Designing a nanobody against UPF0102 protein A3H86_03655

The target is UPF0102 protein A3H86_03655 from Candidatus Roizmanbacteria.

Target sequence: MFNRYKVGQLGEDYAKTYLQDKGYRIVAQHHTSQWGELDIVAKKSNKLVFIEVKTRVGLGKGYPFEAVTRTKVRHLMRSIQYFLLKNDYRGYKLSLDVVSVLLNQDYTLKQIKHYETLLPNL

Starting nanobody, numbered sequentially along the chain: EVQLVESGGGLVQAGGSLRLSCVASGIDVSRAFLAWYRQPPGNERDWVATILKDVEDYADSVKGRFTVSRDNAKNTLYLQMNSLEPEDTATYYCWDFGRYIWGQGTLVTVSS

Every structure and binding outcome here comes from computation, and none has been measured.

What's the verdict on Leu52Pro + Asp57Tyr in the nanobody's CDR2 loop?

Prediction: Unfavourable, with much weaker binding. In the parent sequence, Leu52 rests against target Met77, Leu119 and Leu122, while Asp57 forms a salt bridge with target Arg78. The candidate has no reliable pose. Proline may distort the loop, and tyrosine removes a complementary charge.

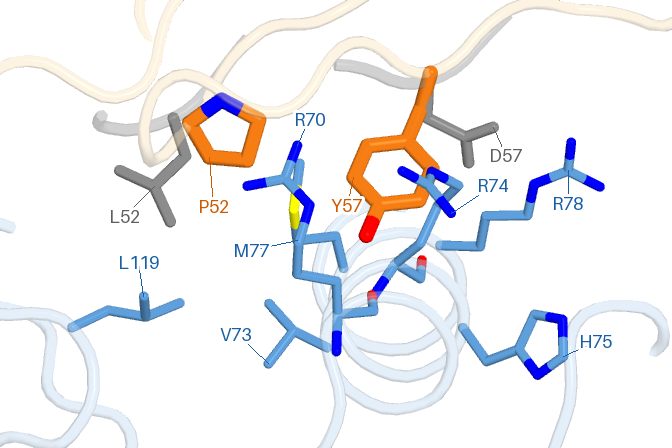
Leu52Pro + Asp57Tyr laid onto the earlier pose near target Met77, Arg78 and Leu119, with old side chains gray, new ones orange and target residues blue. Throughout, dashed lines are the polar contacts of just the one model drawn; the discussion ignores those that don't recur across predictions.

Does Arg31Glu + Tyr58Val compromise recognition of the target?

Prediction: No, recognition is about the same, and the parent sequence stays. Position 31 in CDR1 only grazes the target with either charge. Position 58 in CDR2 hydrogen-bonds to target Arg78 through its backbone, which probably explains why valine serves as well.

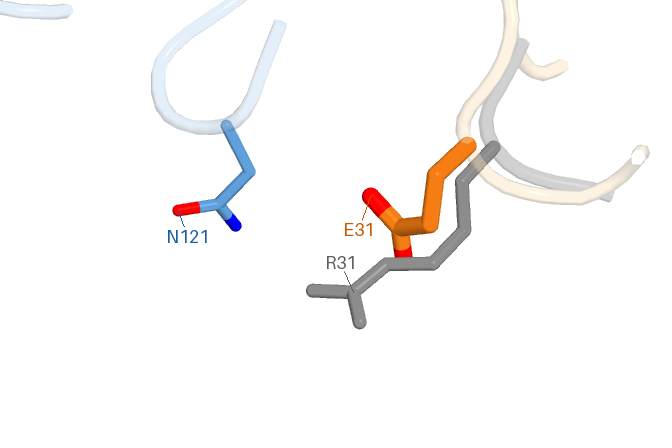
Arg31Glu beside target Asn121.

Is binding stronger or weaker with Arg31His + Tyr100Leu?

Prediction: Much weaker. The candidate cannot be placed with confidence. Tyr100 in CDR3 normally hydrogen-bonds to the backbone of target Leu84, Asn87 and Tyr89. Leucine's side chain cannot do this, making it a likelier cause than the peripheral change at 31.

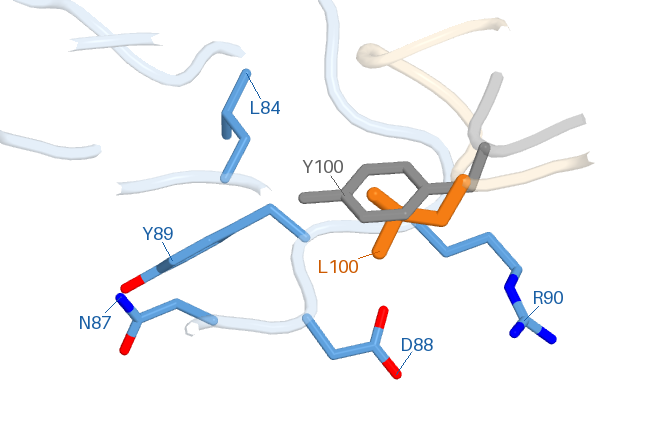
Tyr100Leu near target Leu84, Asn87 and Tyr89.

What happens to binding with Asp54Gly + Gly98Arg?

Prediction: Binding stays about level, and neither change is kept. CDR2 loses the salt bridge from Asp54 to target Arg70, while Arg98 in CDR3 gains hydrogen bonds to the backbone of target Asn121 and Leu122. The effects may cancel, or both may be small.

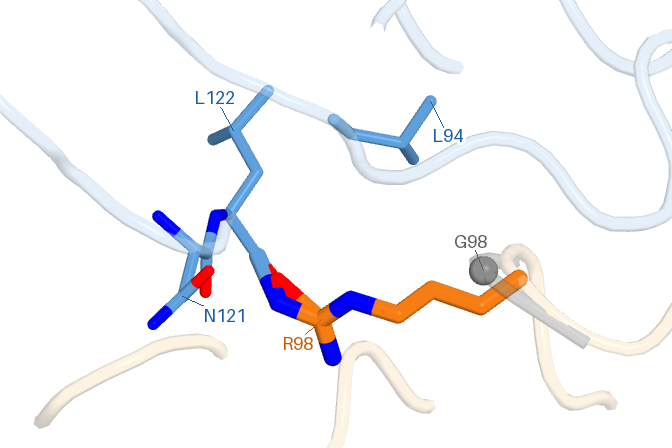
Gly98Arg with target Leu94, Asn121 and Leu122.

What's the verdict on Val55Gln + Glu56Gln?

Prediction: Unfavourable, with far weaker binding. No dependable pose emerges. In the parent sequence's CDR2, Val55 lies against Val73, Arg74 and Met77 on a target helix, a largely nonpolar patch that may suit glutamine poorly. Glu56 bonds to target Arg74 through its backbone, though its charge could also matter.

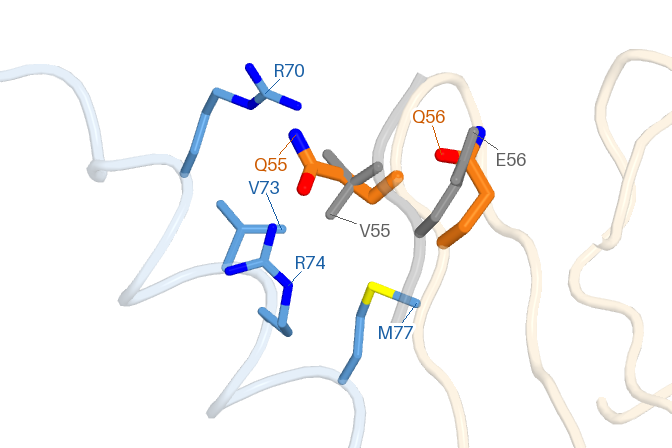
Val55Gln + Glu56Gln near target Val73, Arg74 and Met77.

Does Phe33Leu + Asp54Leu compromise recognition?

Prediction: Yes, recognition is compromised. Phe33 in CDR1 presses against target Met77, Ile80, Gln81 and Leu122, whereas the smaller leucine hardly reaches the surface. Leu54 retains a backbone hydrogen bond to target Arg70 but gives up the salt bridge. Either loss could contribute.

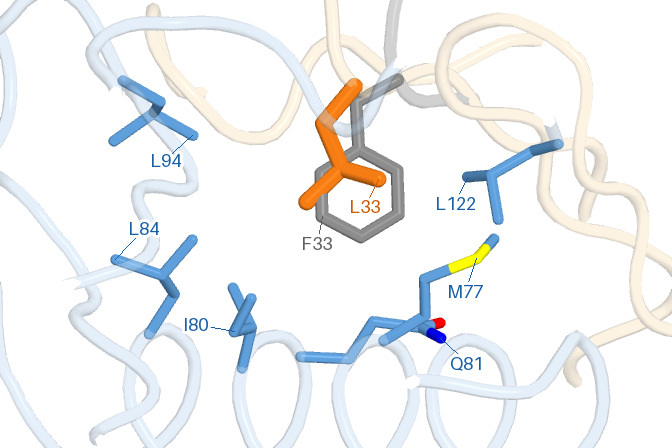
Phe33Leu among target Met77, Ile80, Gln81 and Leu122.

Pick the word for binding with Asp54Glu + Tyr100Lys: stronger or weaker?

Prediction: Weaker. Glu54 keeps the negative charge yet loses the salt bridge to target Arg70. Lys100 preserves some of tyrosine's hydrogen bonds, but it covers less of the target and brings a positive charge close to target Arg90, which probably repels it.

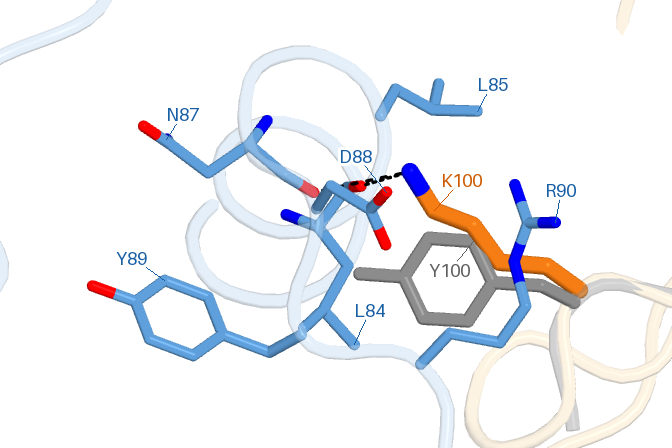
Tyr100Lys near target Leu84, Asn87 and Arg90.

What happens to binding if Asp57Gln + Tyr58Gln is introduced?

Prediction: Binding decreases sharply. Neutral Gln57 still touches target Arg74 but cannot form the salt bridge to Arg78, and binder position 58 loses its backbone bond to that same arginine. This suggests that target Arg78 is an important anchor for CDR2.

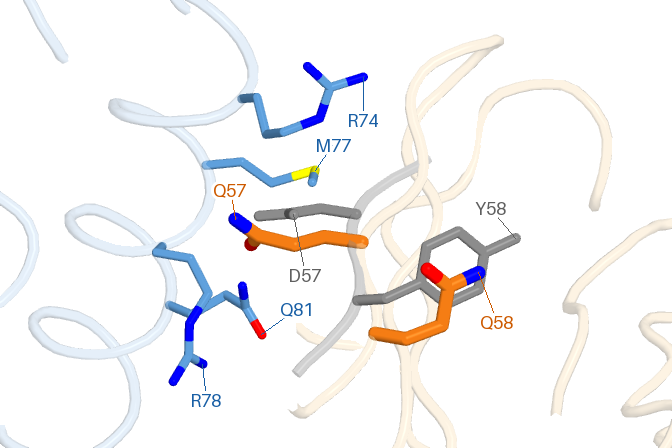
Asp57Gln + Tyr58Gln beside target Arg74 and Arg78.

What's the verdict on Val55Asn + Gly98Met?

Prediction: Unfavourable, with much weaker binding. Met98 adds contacts with target Leu84, Tyr92 and Leu94 and a backbone bond to Gly91. However, Asn55 loses touch with target Arg74, binder Phe33 leaves target Met77, and binder Asp54 loses its backbone bond to target Arg70. A polar residue at 55 may unsettle this side of the interface.

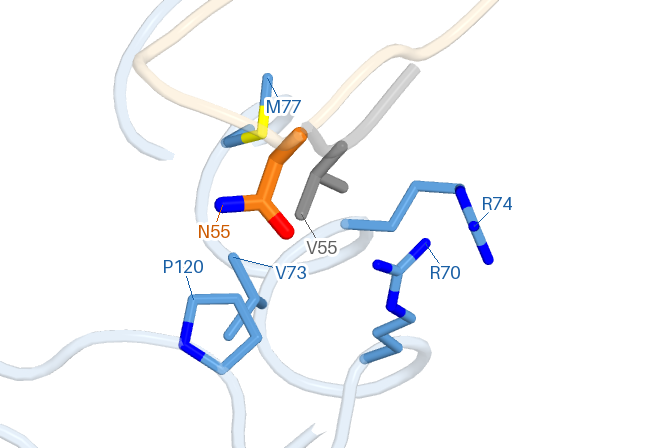
Val55Asn near target Val73, Arg74 and Met77.

Does Phe33Trp + Gly98Arg compromise recognition?

Prediction: No, recognition improves, and this candidate replaces the starting design as the parent sequence. The larger ring of Trp33 gives up target Met77 but reaches Leu84 and Leu94, while Arg98 bonds to the backbone of target Asn121 and Leu122. Since Gly98Arg brings no net gain alongside Asp54Gly, tryptophan's hydrophobic reach is a plausible contributor, though neither change is tested alone.

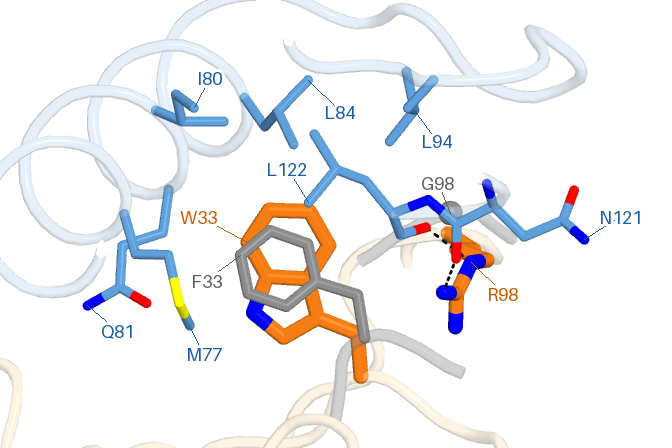
Phe33Trp + Gly98Arg with target Ile80, Leu84, Leu94, Asn121 and Leu122.

Is binding stronger or weaker with Asp57Phe + Arg98Asn?

Prediction: Weaker. Phe57 touches more of the target helix but sacrifices the salt bridge to Arg78, and Asn98 loses the hydrogen bonds to the target's tail. Binder Asp60 picks up a salt bridge to target Arg78, apparently without making up the difference.

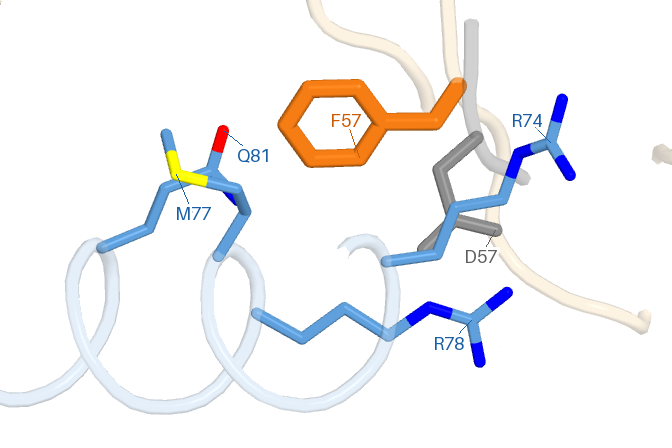
Asp57Phe against target Arg74, Met77, Arg78 and Gln81.

What happens to binding with Arg98Tyr + Tyr100Phe?

Prediction: Binding decreases. Tyr98 trades hydrogen bonds to the target's tail for contact with target Leu94. Phe100 preserves the ring's packing and gains a backbone bond to target Arg90, but lacks the hydroxyl for tyrosine's bonds to the target backbone. The lost polar contacts may explain the decline.

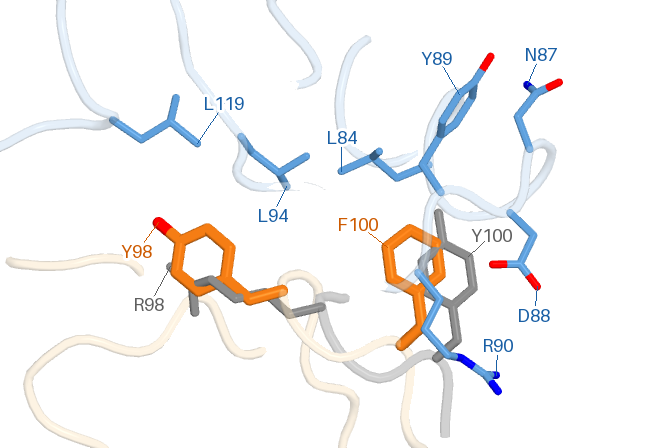
Arg98Tyr + Tyr100Phe near target Leu84, Tyr89, Arg90 and Leu94.

What's the verdict on Val55Ile + Tyr100Asn?

Prediction: Favourable. Binding improves, and both changes enter the parent sequence. The pose shifts, and Ile55 meets target Arg70, Val73, Arg74 and Leu122, whereas Val55 has no stable contact in the preceding parent sequence. Asn100 hydrogen-bonds to the backbone of target Tyr89 and Tyr92 and touches Leu94.

Elsewhere, binder Trp33 exchanges several leucine contacts for a hydrogen bond to target Gln81, and binder Lys53 engages target Leu122. The gain may belong to this whole rearrangement.

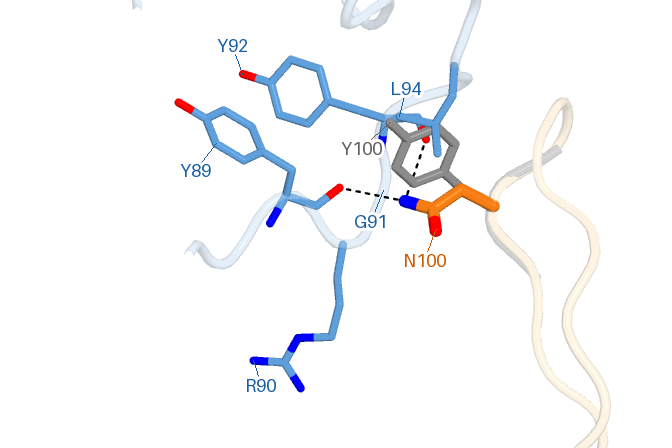
Tyr100Asn near target Tyr89, Tyr92 and Leu94, with the old binder laid onto the new pose.

Does Ile55Val + Asn100Ile compromise recognition?

Prediction: Yes, severely. The pose moves again, leaving Val55 against only target Met77 and Ile100 against target Arg90. Isoleucine has no side-chain amide to replace asparagine's bonds to the target backbone, and the bond from binder Trp33 to target Gln81 also disappears.

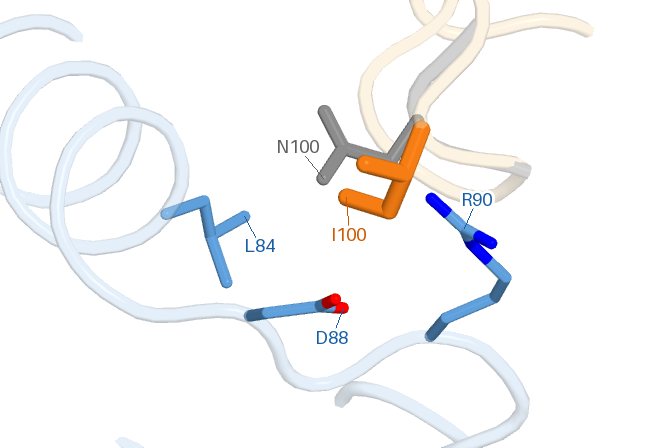
Asn100Ile near target Leu84, Asp88 and Arg90, with the old binder laid onto the new pose.

Pick the word for binding with Lys53Gly + Arg99Asn: stronger or weaker?

Prediction: Neither; it is about equal, so the parent sequence stands. Gly53 in CDR2 loses lysine's hold on target Leu122. In CDR3, Asn99 replaces an arginine that scarcely meets the target and forms a hydrogen bond to target Lys93, perhaps offsetting the loss.

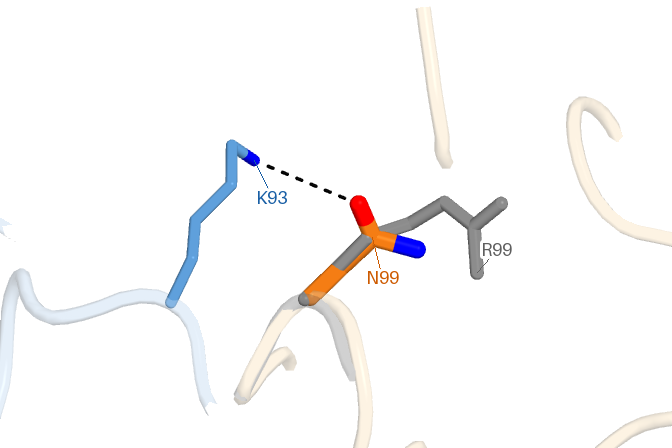
Arg99Asn beside target Lys93.

What happens to binding with Ile55Val + Arg99Asn?

Prediction: Binding stays about the same, and neither change is kept. The shorter Val55 retains target Val73 and Leu122 but loses Arg70 and Arg74, while Asn99 again bonds to target Lys93. Valine's tolerance here points to Asn100Ile as the main liability in Ile55Val + Asn100Ile, although Asn99 could be compensating.

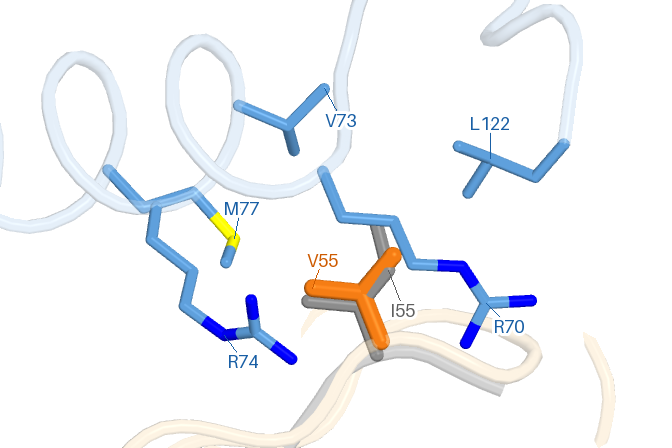
Ile55Val among target Arg70, Val73, Arg74 and Leu122.

The best design overall carries Phe33Trp + Val55Ile + Gly98Arg + Tyr100Asn. It is predicted to bind far better than the start, with a confidently modelled interface.

Final sequence: EVQLVESGGGLVQAGGSLRLSCVASGIDVSRAWLAWYRQPPGNERDWVATILKDIEDYADSVKGRFTVSRDNAKNTLYLQMNSLEPEDTATYYCWDFRRNIWGQGTLVTVSS

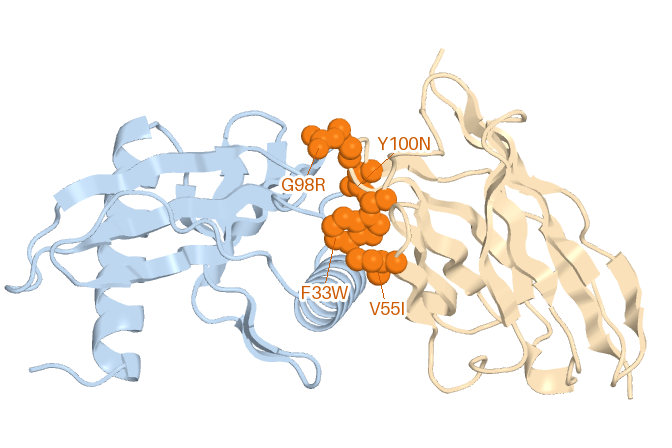
The final complex, with the target pale blue, the binder pale orange and side chains that differ from the start as orange spheres.

Along the target helix, the predictions favour a large aromatic residue at binder position 33, where tryptophan offers both packing and a hydrogen bond to target Gln81. They also favour a branched hydrophobic residue at 55 and aspartate at 57, facing target Arg78. The binder's unchanged framework residues Tyr37 and Trp47 rest on this helix too.

At the neighbouring target loop and strand, they favour a neutral side chain at binder position 100 that can hydrogen-bond to exposed backbone, as asparagine does. In the final pose, binder Phe97 nestles among target Phe50, Ile80, Leu94 and Leu96, and binder Arg98 pairs backbone to backbone with target Leu94. Binder positions 31, 53 and 99 appear more forgiving.

Because all changes come in pairs, individual preferences remain inferences. With that caution, the predictions argue against shrinking 33 to leucine, putting a polar amide at 55, removing the negative charge at 57, or placing lysine or a purely hydrophobic side chain at 100.